# Stepwise mutation of a nanobody against a PknH-like protein

The target is a PknH-like extracellular domain-containing protein from Mycobacteriaceae, and the binder is a 124-residue nanobody. Nothing here is measured: every structure and outcome is predicted.

Target sequence: MGPVESQPLGGDVQPPHCTGAWGPGYRATYDGTGFTGMAIGVLAQGQAHRIAQSVLAFPDPAAAQRIYDKLIGDWNACQNTHAVFSFQGASTEIDIKTPRPIGDINTLMLVPTTSPVPGQQCERGMALRGNVIVDVRVCSPTVGSAGYSITRAIADKVR

Starting design: QVQLQESGGGLVQPGGSLRLSCAASGRTAIVFIDGWFRQAPGKGREFVASIVSVGGLTDYTDSVKGRFTISRDNAKNTMYLQMNNLKPEDTATYYCARNERSLTGLSPGEYAHWGQGTQVTVSS

A model of the two together, with the target as the first chain:
């Protein structure tokens, strides 16, 4: 495995405070938070499934906890909000649903209302493990609890 | 380095069933896509089905929907393809593959790891 280059993803969300709700690893969400390392991976399985997964390391657990609490707070502030993500002249509209904690993993459903995939839904998962935030989005017409499951699988390996 | 080994192929009459297995060993990512591809003589490899390692997300080519079911046993690191109501056009060499970095998961070129193949023949 070569070096993992780790740069925040580009793009903008309106309203801006909802940026962290749309997806993991965006520049507007994580720039200035003091992370010391970031790894972002994207997998796609046809048009049916899209997985964005990330791990962000912070200097210490207190720093990670502070950012995690802020991000979950932003999810709550953005619930039931219609948002627009724009990147390089393209846009996607999304309906942000109500956050749901499942144990120590926080989840959030999103509906990309302009998606060409019929019935597309996305599930976010976010978990805190020591000085590391695990941040995931899974999109699929049959997403179920895949966001939760993938978040847990990654989080269980971080420790 | 992951290694993949198919088993379960064979000769079956039309309407019959087979279950293919793909056992994996070696180091791998936490989240990956396992897939089945098939190749009839003189044809390229075509996508059959795929499954994400966590979360149970699956995809199928149209001609097998409702007849084939892909599944995984993560404890055994083994993927399965249950093939029901087999037809002569399902005759092919079936390959399992693992993709740990994919844009679509449908193209054979996106999969870095392959098994050696198992023959499925559907004939009267």
């Amino acid at each position: 495995m070569g070096p993992v280059e780790s740069q925040p993803l580009g793009g903008d969300v309106q309203p801006p405070h909802c940026t962290g709700a749309w997806g993991p690893g965006y520049r507007a969400t994580y720039d200035g938070t003091g992370f010391t390392g970031m790894a972002i991976g994207v997998l796609a399985q046809g048009q049916a499934h899209r997985i964005a997964q990330s791990v962000l390391a912070f200097p210490d657990p207190a720093a990670a906890q502070r950012i995690y609490d802020k991000l979950i707070g932003d999810w709550n502030a953005c619930q039931n909000t219609h948002a627009v993500f724009s990147f390089q002249g393209a846009s996607t509209e999304i309906d942000i649903k109500t956050p749901r904690p499942i144990g120590d993993i926080n989840t959030l459903m999103l509906v990309p209302t302009t998606s060409p995939v019929p019935g597309q839904q996305c599930e976010r998962g976010m978990a805190l493990r020591g000085n590391v935030i695990v941040d995931v989005r899974v999109c699929s017409p049959t997403v179920g609890s895949a966001g939760y499951s993938i978040t847990r699988a990654i989080a269980d390996k971080v420790r | 380095q992951v290694q993949l080994q198919e088993s379960g192929g064979g000769l079956v009459q039309p309407g019959g069933s087979l279950r293919l297995s793909c056992a994996a060993s070696g180091r791998t990512a936490i989240v990956f896509i396992d897939g089945w591809f098939r190749q009839a003589p003189g044809k390229g490899r075509e996508f059959v089905a795929s499954i994400v390692s966590v979360g149970g997300l699956t995809d199928y080519t149209d001609s097998v929907k409702g007849r084939f079911t892909i599944s995984r046993d993560n404890a055994k690191n083994t993927m399965y393809l249950q093939m029901n109501n087999l037809k002569p056009e399902d005759t092919a060499t079936y390959y399992c593959a693992r993709n740990e970095r994919s844009l679509t998961g449908l193209s054979p070129g996106e999969y870095a790891h392959w098994g050696q193949g198992t023959q499925v023949t559907v004939s009267s």

Numbering runs sequentially along each chain, without an antibody scheme. All three binding loops (CDRs) meet the target. Ile30 in CDR1 and Val54 in CDR2 lie against the target helix carrying Ala153. Binder residues Val31, Ile33, Val52, Leu57 and Asp59 cover the neighboring strands.

Binder Ser50 and Thr58 hydrogen-bond to target Gln45 and His49, respectively. From CDR3, Ser102, Thr104 and Leu106 reach the stretch from target Ala44 to Gly46. This design is the first running best.

## Step 1: V52F

V52F enlarges a CDR2 valine that rests on target Gln45 and Ile51. In this model, it appears to leave the binder worse at binding, and it is dropped. No reliable pose emerges; the ring may be too bulky for the site.

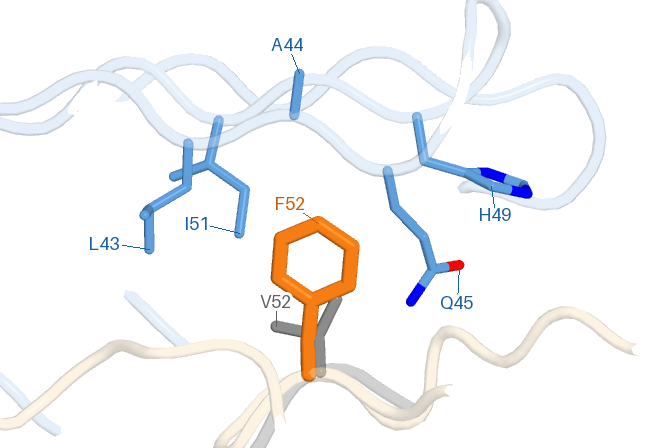
V52F near target Gln45, His49 and Ile51, with the old side chain gray, the new one orange and target residues blue. Only one of the repeated predictions is pictured each time, with dashes for its possible hydrogen bonds; only those that persist from model to model count as bonds in the text.

## Step 2: T104D

T104D changes a CDR3 threonine whose backbone hydrogen-bonds to that of target Gly46. The predicted outcome is essentially no change, so threonine stays. Aspartate keeps the bond, probably because it needs no particular side chain, and binder Ser102 gains contact with target Leu43.

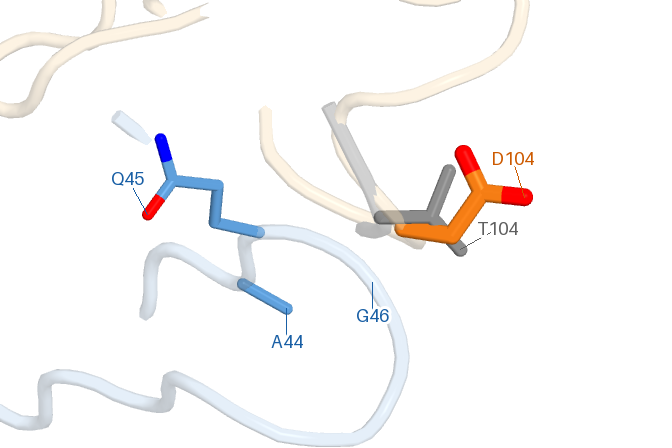
T104D beside target Ala44, Gln45 and Gly46.

## Step 3: V52H

V52H puts a polar ring where valine meets target Gln45 and Ile51. According to the structural model, it sharply decreases binding, and valine remains. The variant cannot be placed with confidence. As with phenylalanine, shape may be the problem, perhaps compounded by burying polar atoms.

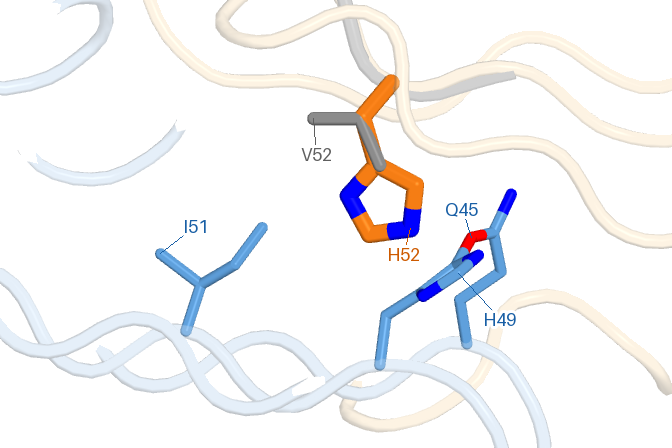
V52H laid onto the earlier pose, with target Gln45, His49 and Ile51.

## Step 4: V54R

V54R replaces the CDR2 valine lying against target Ser149, Ile150 and Ala153. It is worth a look because it greatly impairs predicted binding, and it is discarded. The pose is uncertain, but a long, charged side chain plausibly suits this largely nonpolar helix face poorly.

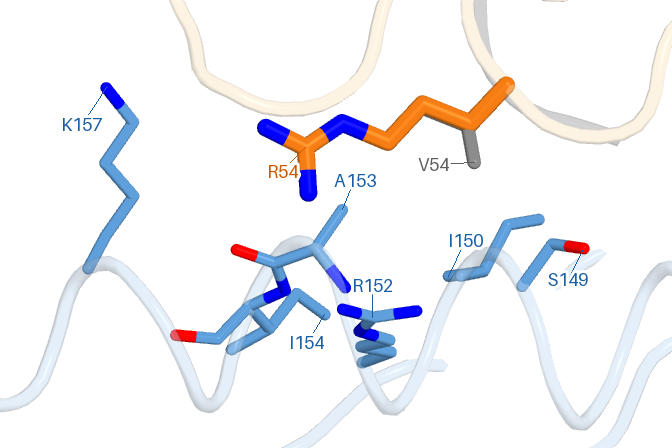
V54R laid onto the earlier pose, with target Ser149, Ile150, Arg152 and Ala153.

## Step 5: V52G

V52G removes the side chain touching target Gln45 and Ile51. The binder bearing it is predicted to stick far worse than the running best and is set aside, with no dependable pose. Since both rings also lose, the site seems to need filling by something compact and nonpolar.

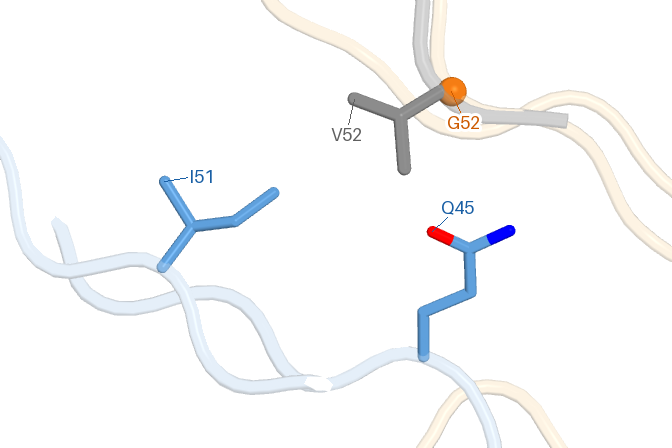
V52G beside target Gln45 and Ile51.

## Step 6: G55R

G55R adds a charged side chain to a CDR2 glycine that grazes target Ala146 and Ser149. Note on G55R: computed binding goes far down, so glycine stays. The model settles on no pose. Arginine may crowd the helix, or the loop may need glycine's backbone freedom.

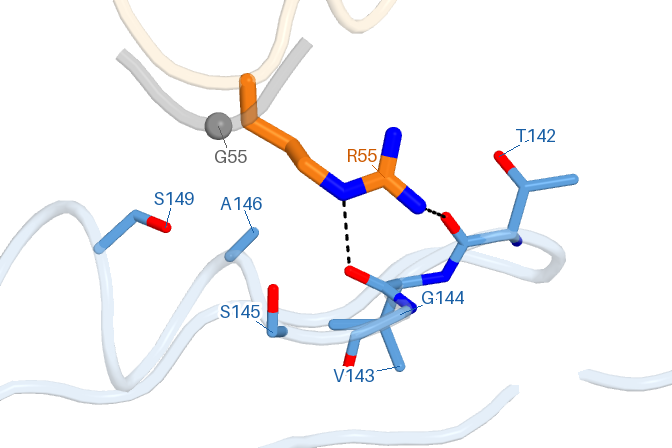
G55R near target Val143, Ala146 and Ser149.

## Step 7: V31A

V31A trims a CDR1 valine that contacts target Leu43 and Gln53. In this model, the mutation appears to leave the binder much worse at binding, and it is not kept. Its placement is unresolved, though alanine probably falls short of the strand surface that valine covers.

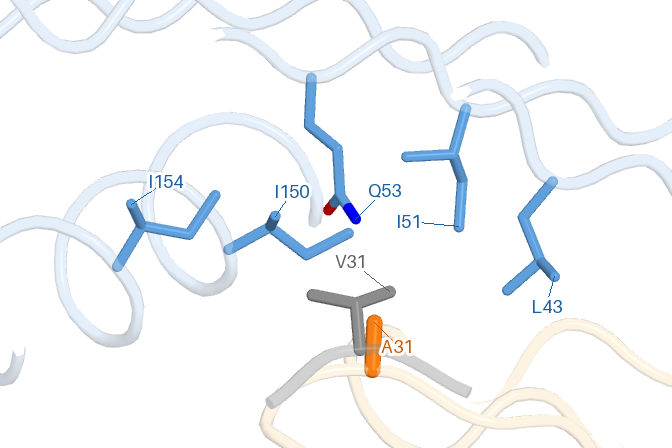
V31A among target Leu43, Ile51, Gln53, Ile150 and Ile154.

## Step 8: L57Y

L57Y changes the CDR2 leucine seated against target His49 and Ser140. The predicted outcome is a steep decline, and leucine is retained. No trustworthy pose results; the longer, rigid tyrosine may not fit where leucine does.

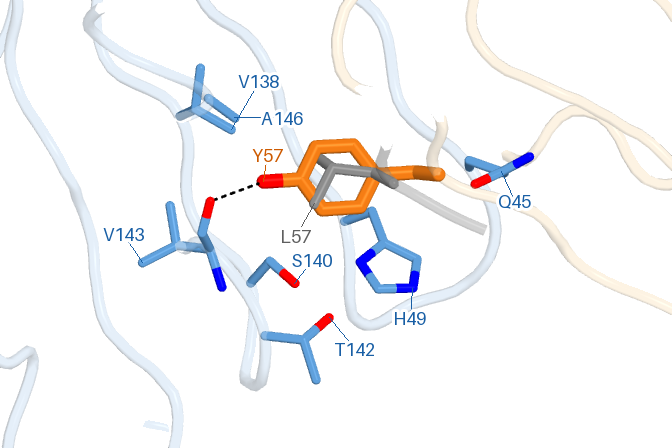
L57Y near target His49, Ser140, Val143 and Ala146.

## Step 9: I33N

I33N swaps the CDR1 isoleucine leaning on target Gln45 for an amide. According to the structural model, it greatly decreases binding, so it is dropped. The new contacts are unknown. Asparagine can hydrogen-bond to glutamine in principle, but nonpolar packing seems to matter more here.

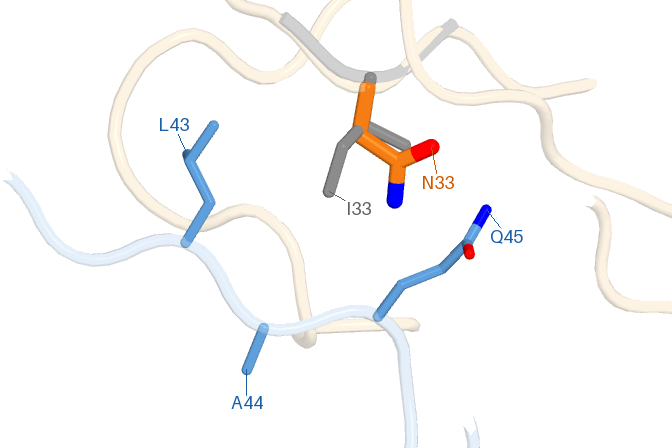
I33N laid onto the earlier pose, with target Leu43, Ala44 and Gln45.

## Step 10: G55Y

G55Y places a ring where glycine skims target Ala146 and Ser149. It merits a look because it impairs predicted binding, and glycine again stays. There is no convincing pose. Two chemically different replacements lose, suggesting a constraint of space or backbone shape.

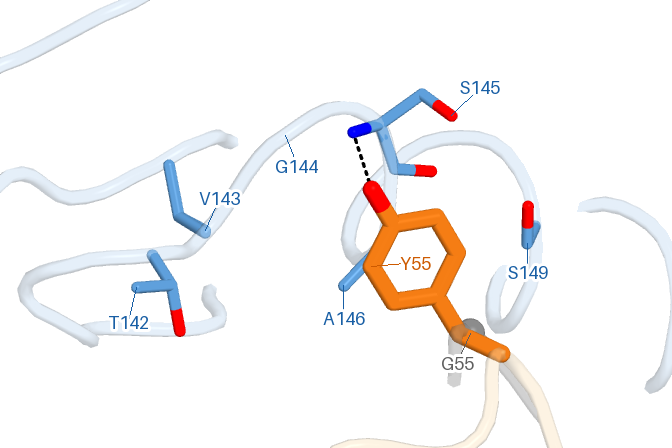
G55Y near target Val143, Ala146 and Ser149.

## Step 11: I51E

I51E puts a charge on a CDR2 position that only brushes target Gln45. The binder bearing it is predicted to stick about as well as the running best, which stands. Glutamate is similarly peripheral, which may explain the tolerance, although binder Ile30 loses contact with target Ile154.

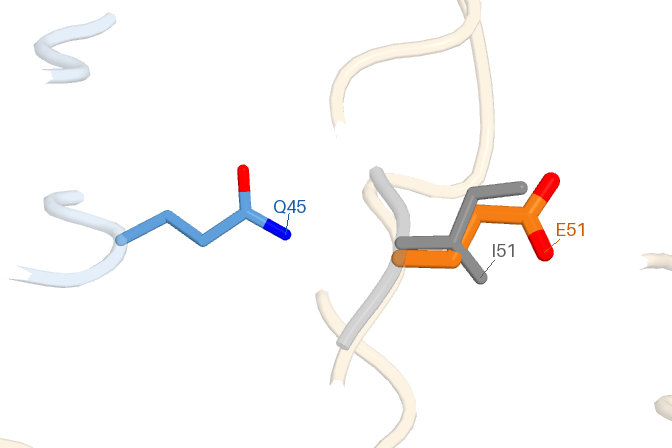
I51E beside target Gln45.

## Step 12: I30H

I30H replaces the CDR1 isoleucine resting on target Ala153, Ile154 and Lys157. Note on I30H: modelled binding falls steeply, and isoleucine remains. No firm pose is found. Histidine is probably a poor partner for this nonpolar patch, which may include the lysine's hydrocarbon stem.

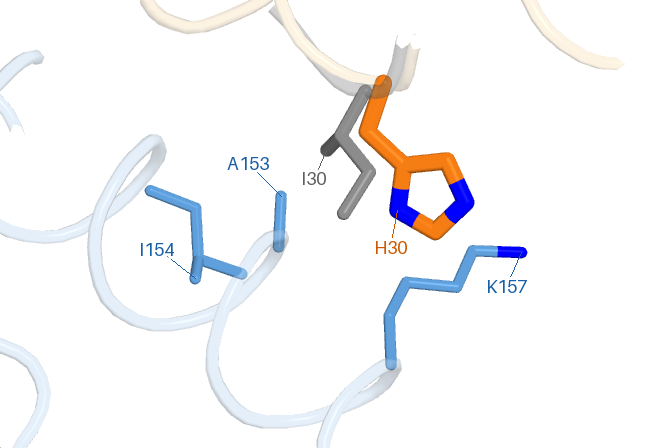
I30H laid onto the earlier pose, with target Ala153, Ile154 and Lys157.

## Step 13: I51A

I51A shortens the binder isoleucine that lightly touches target Gln45. In this model, it appears to leave binding no better or worse, and it is not adopted. Alanine keeps the faint contact, while binder Ile30 and Leu57 lose target Ile154 and Ser140, respectively. With glutamate also tolerated, this side chain seems to contribute little.

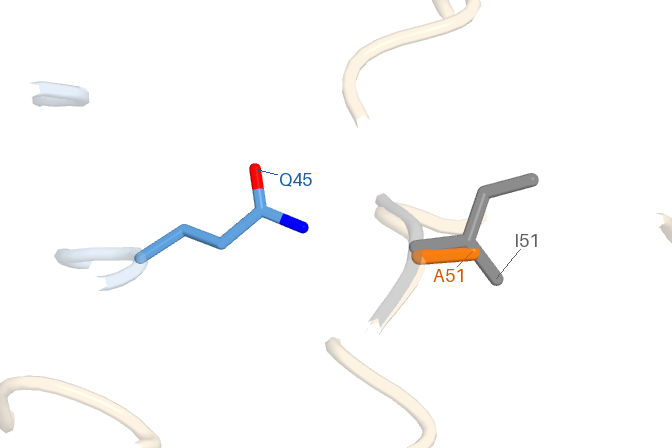
I51A beside target Gln45.

## Step 14: L106G

L106G removes the CDR3 side chain lying against target Gly46. The predicted outcome is a large improvement, and this design becomes the running best.

Gly106 makes no persistent target contact, and the pose shifts. Binder Val31 trades target Leu43 for Ile51, and binder Ile33 trades target Gln45 for Ala44. Target Gln45 now meets framework Phe47 but loses its backbone hydrogen bond with binder Ser50. Less bulk or more flexibility may let the whole binder seat better.

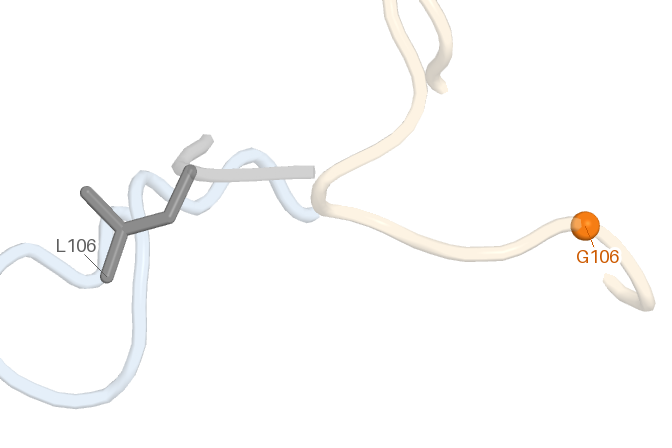
L106G with the old binder laid onto the new pose and no target residue close enough to draw.

## Step 15: L103F

L103F alters a CDR3 leucine that has no lasting target contact. According to the structural model, it increases binding, and it joins L106G in the running best. Phenylalanine has no lasting contact in this design either, so the contacts do not explain the gain.

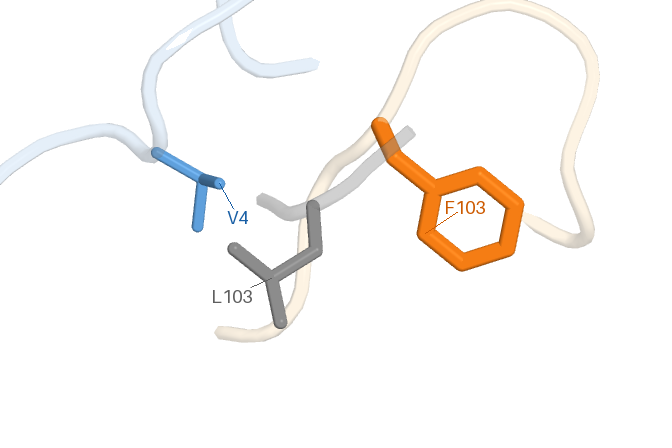
L103F near target Val4.

## Step 16: G55S

G55S adds a small side chain to the glycine just touching target Ala146 and Ser149. It is worth a look because it severely impairs predicted binding, and it is discarded. The pose is again unreliable. That even serine loses suggests a need for glycine's backbone angles, or no room for any side chain.

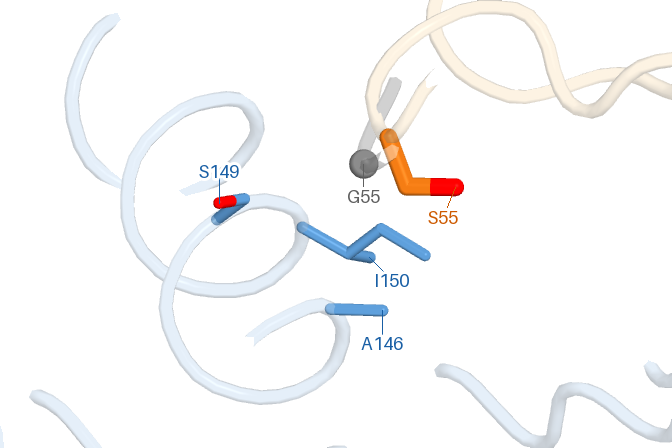
G55S laid onto the earlier pose, with target Ala146, Ser149 and Ile150.

## Step 17: R101P

R101P replaces a CDR3 arginine in glancing contact with target Val42 and Leu43. The binder bearing it is predicted to stick better than the running best, and takes its place.

Proline settles against target Gly41, Leu43 and Gln53. Binder Val52 and Leu57 gain target His49, while binder Asp59 moves from His49 to Gln45. Binder Val31 and Pro108 lose target Ile51 and Val42, respectively. The compact ring probably fits the strands while stiffening the loop.

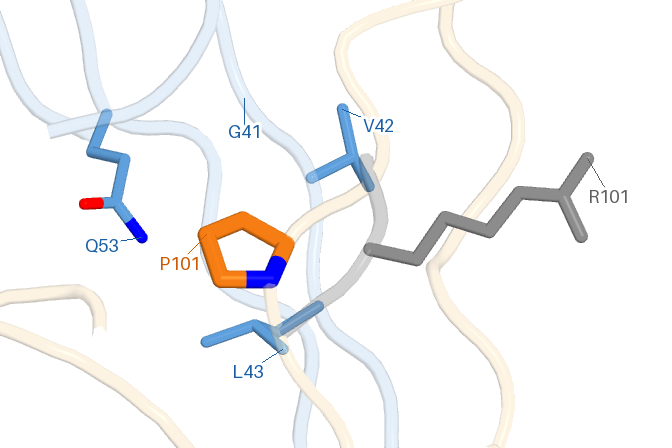
R101P with target Gly41, Val42, Leu43 and Gln53.

## Step 18: P101L

P101L exchanges that proline, against target Gly41, Leu43 and Gln53, for leucine. Note on P101L: predicted binding goes down, so proline stays.

Leucine keeps those partners and adds target Val42, and binder Ile30, Val31 and Thr58 also gain contacts. However, the backbone hydrogen bond between binder Gly109 and target Val42 disappears, and binder Val52 and Pro108 lose target His49 and Ala44, respectively. Proline's advantage over both leucine and arginine may lie in shaping the loop.

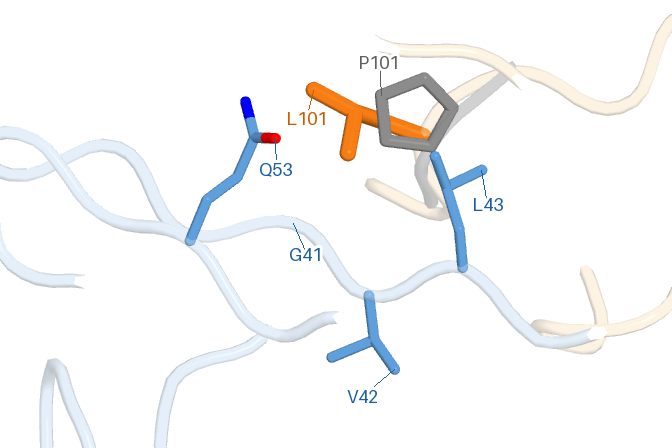
P101L with target Gly41, Val42, Leu43 and Gln53.

## The final design

The best design is L106G/L103F/R101P. It is predicted to bind far better than the start, with a confidently modelled interface.

Final sequence: QVQLQESGGGLVQPGGSLRLSCAASGRTAIVFIDGWFRQAPGKGREFVASIVSVGGLTDYTDSVKGRFTISRDNAKNTMYLQMNNLKPEDTATYYCARNEPSFTGGSPGEYAHWGQGTQVTVSS

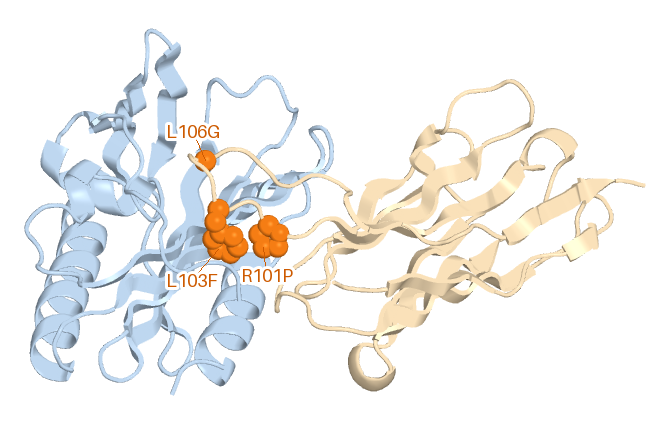
The final complex, with the target pale blue, the binder pale orange and side chains differing from the start as orange spheres.

## What the target wants

The predictions favor aliphatic side chains in CDR1 and CDR2. Binder Ile30, Val31 and Val54 cover the target helix, while Ile33, Val52 and Leu57 meet the strands. Binder Phe47, Ser50 and Asp59 surround target Gln45, and binder Tyr111 hydrogen-bonds to it.

In CDR3, they favor proline at 101, phenylalanine at 103 and glycine at 106. In the final model, Phe103 lies on target Ala39, Ile40 and Gly41, and the Gly106 backbone bonds to target Arg50. Binder Ser102 and Gly109 both pair with the backbone of target Val42.

The predictions disfavor rings or glycine at binder position 52, alanine at 31, tyrosine at 57, and the polar or charged replacements tried at 30, 33 and 54. Position 55 fares best as glycine, whereas 51 and 104 tolerate the mutations tried without benefit.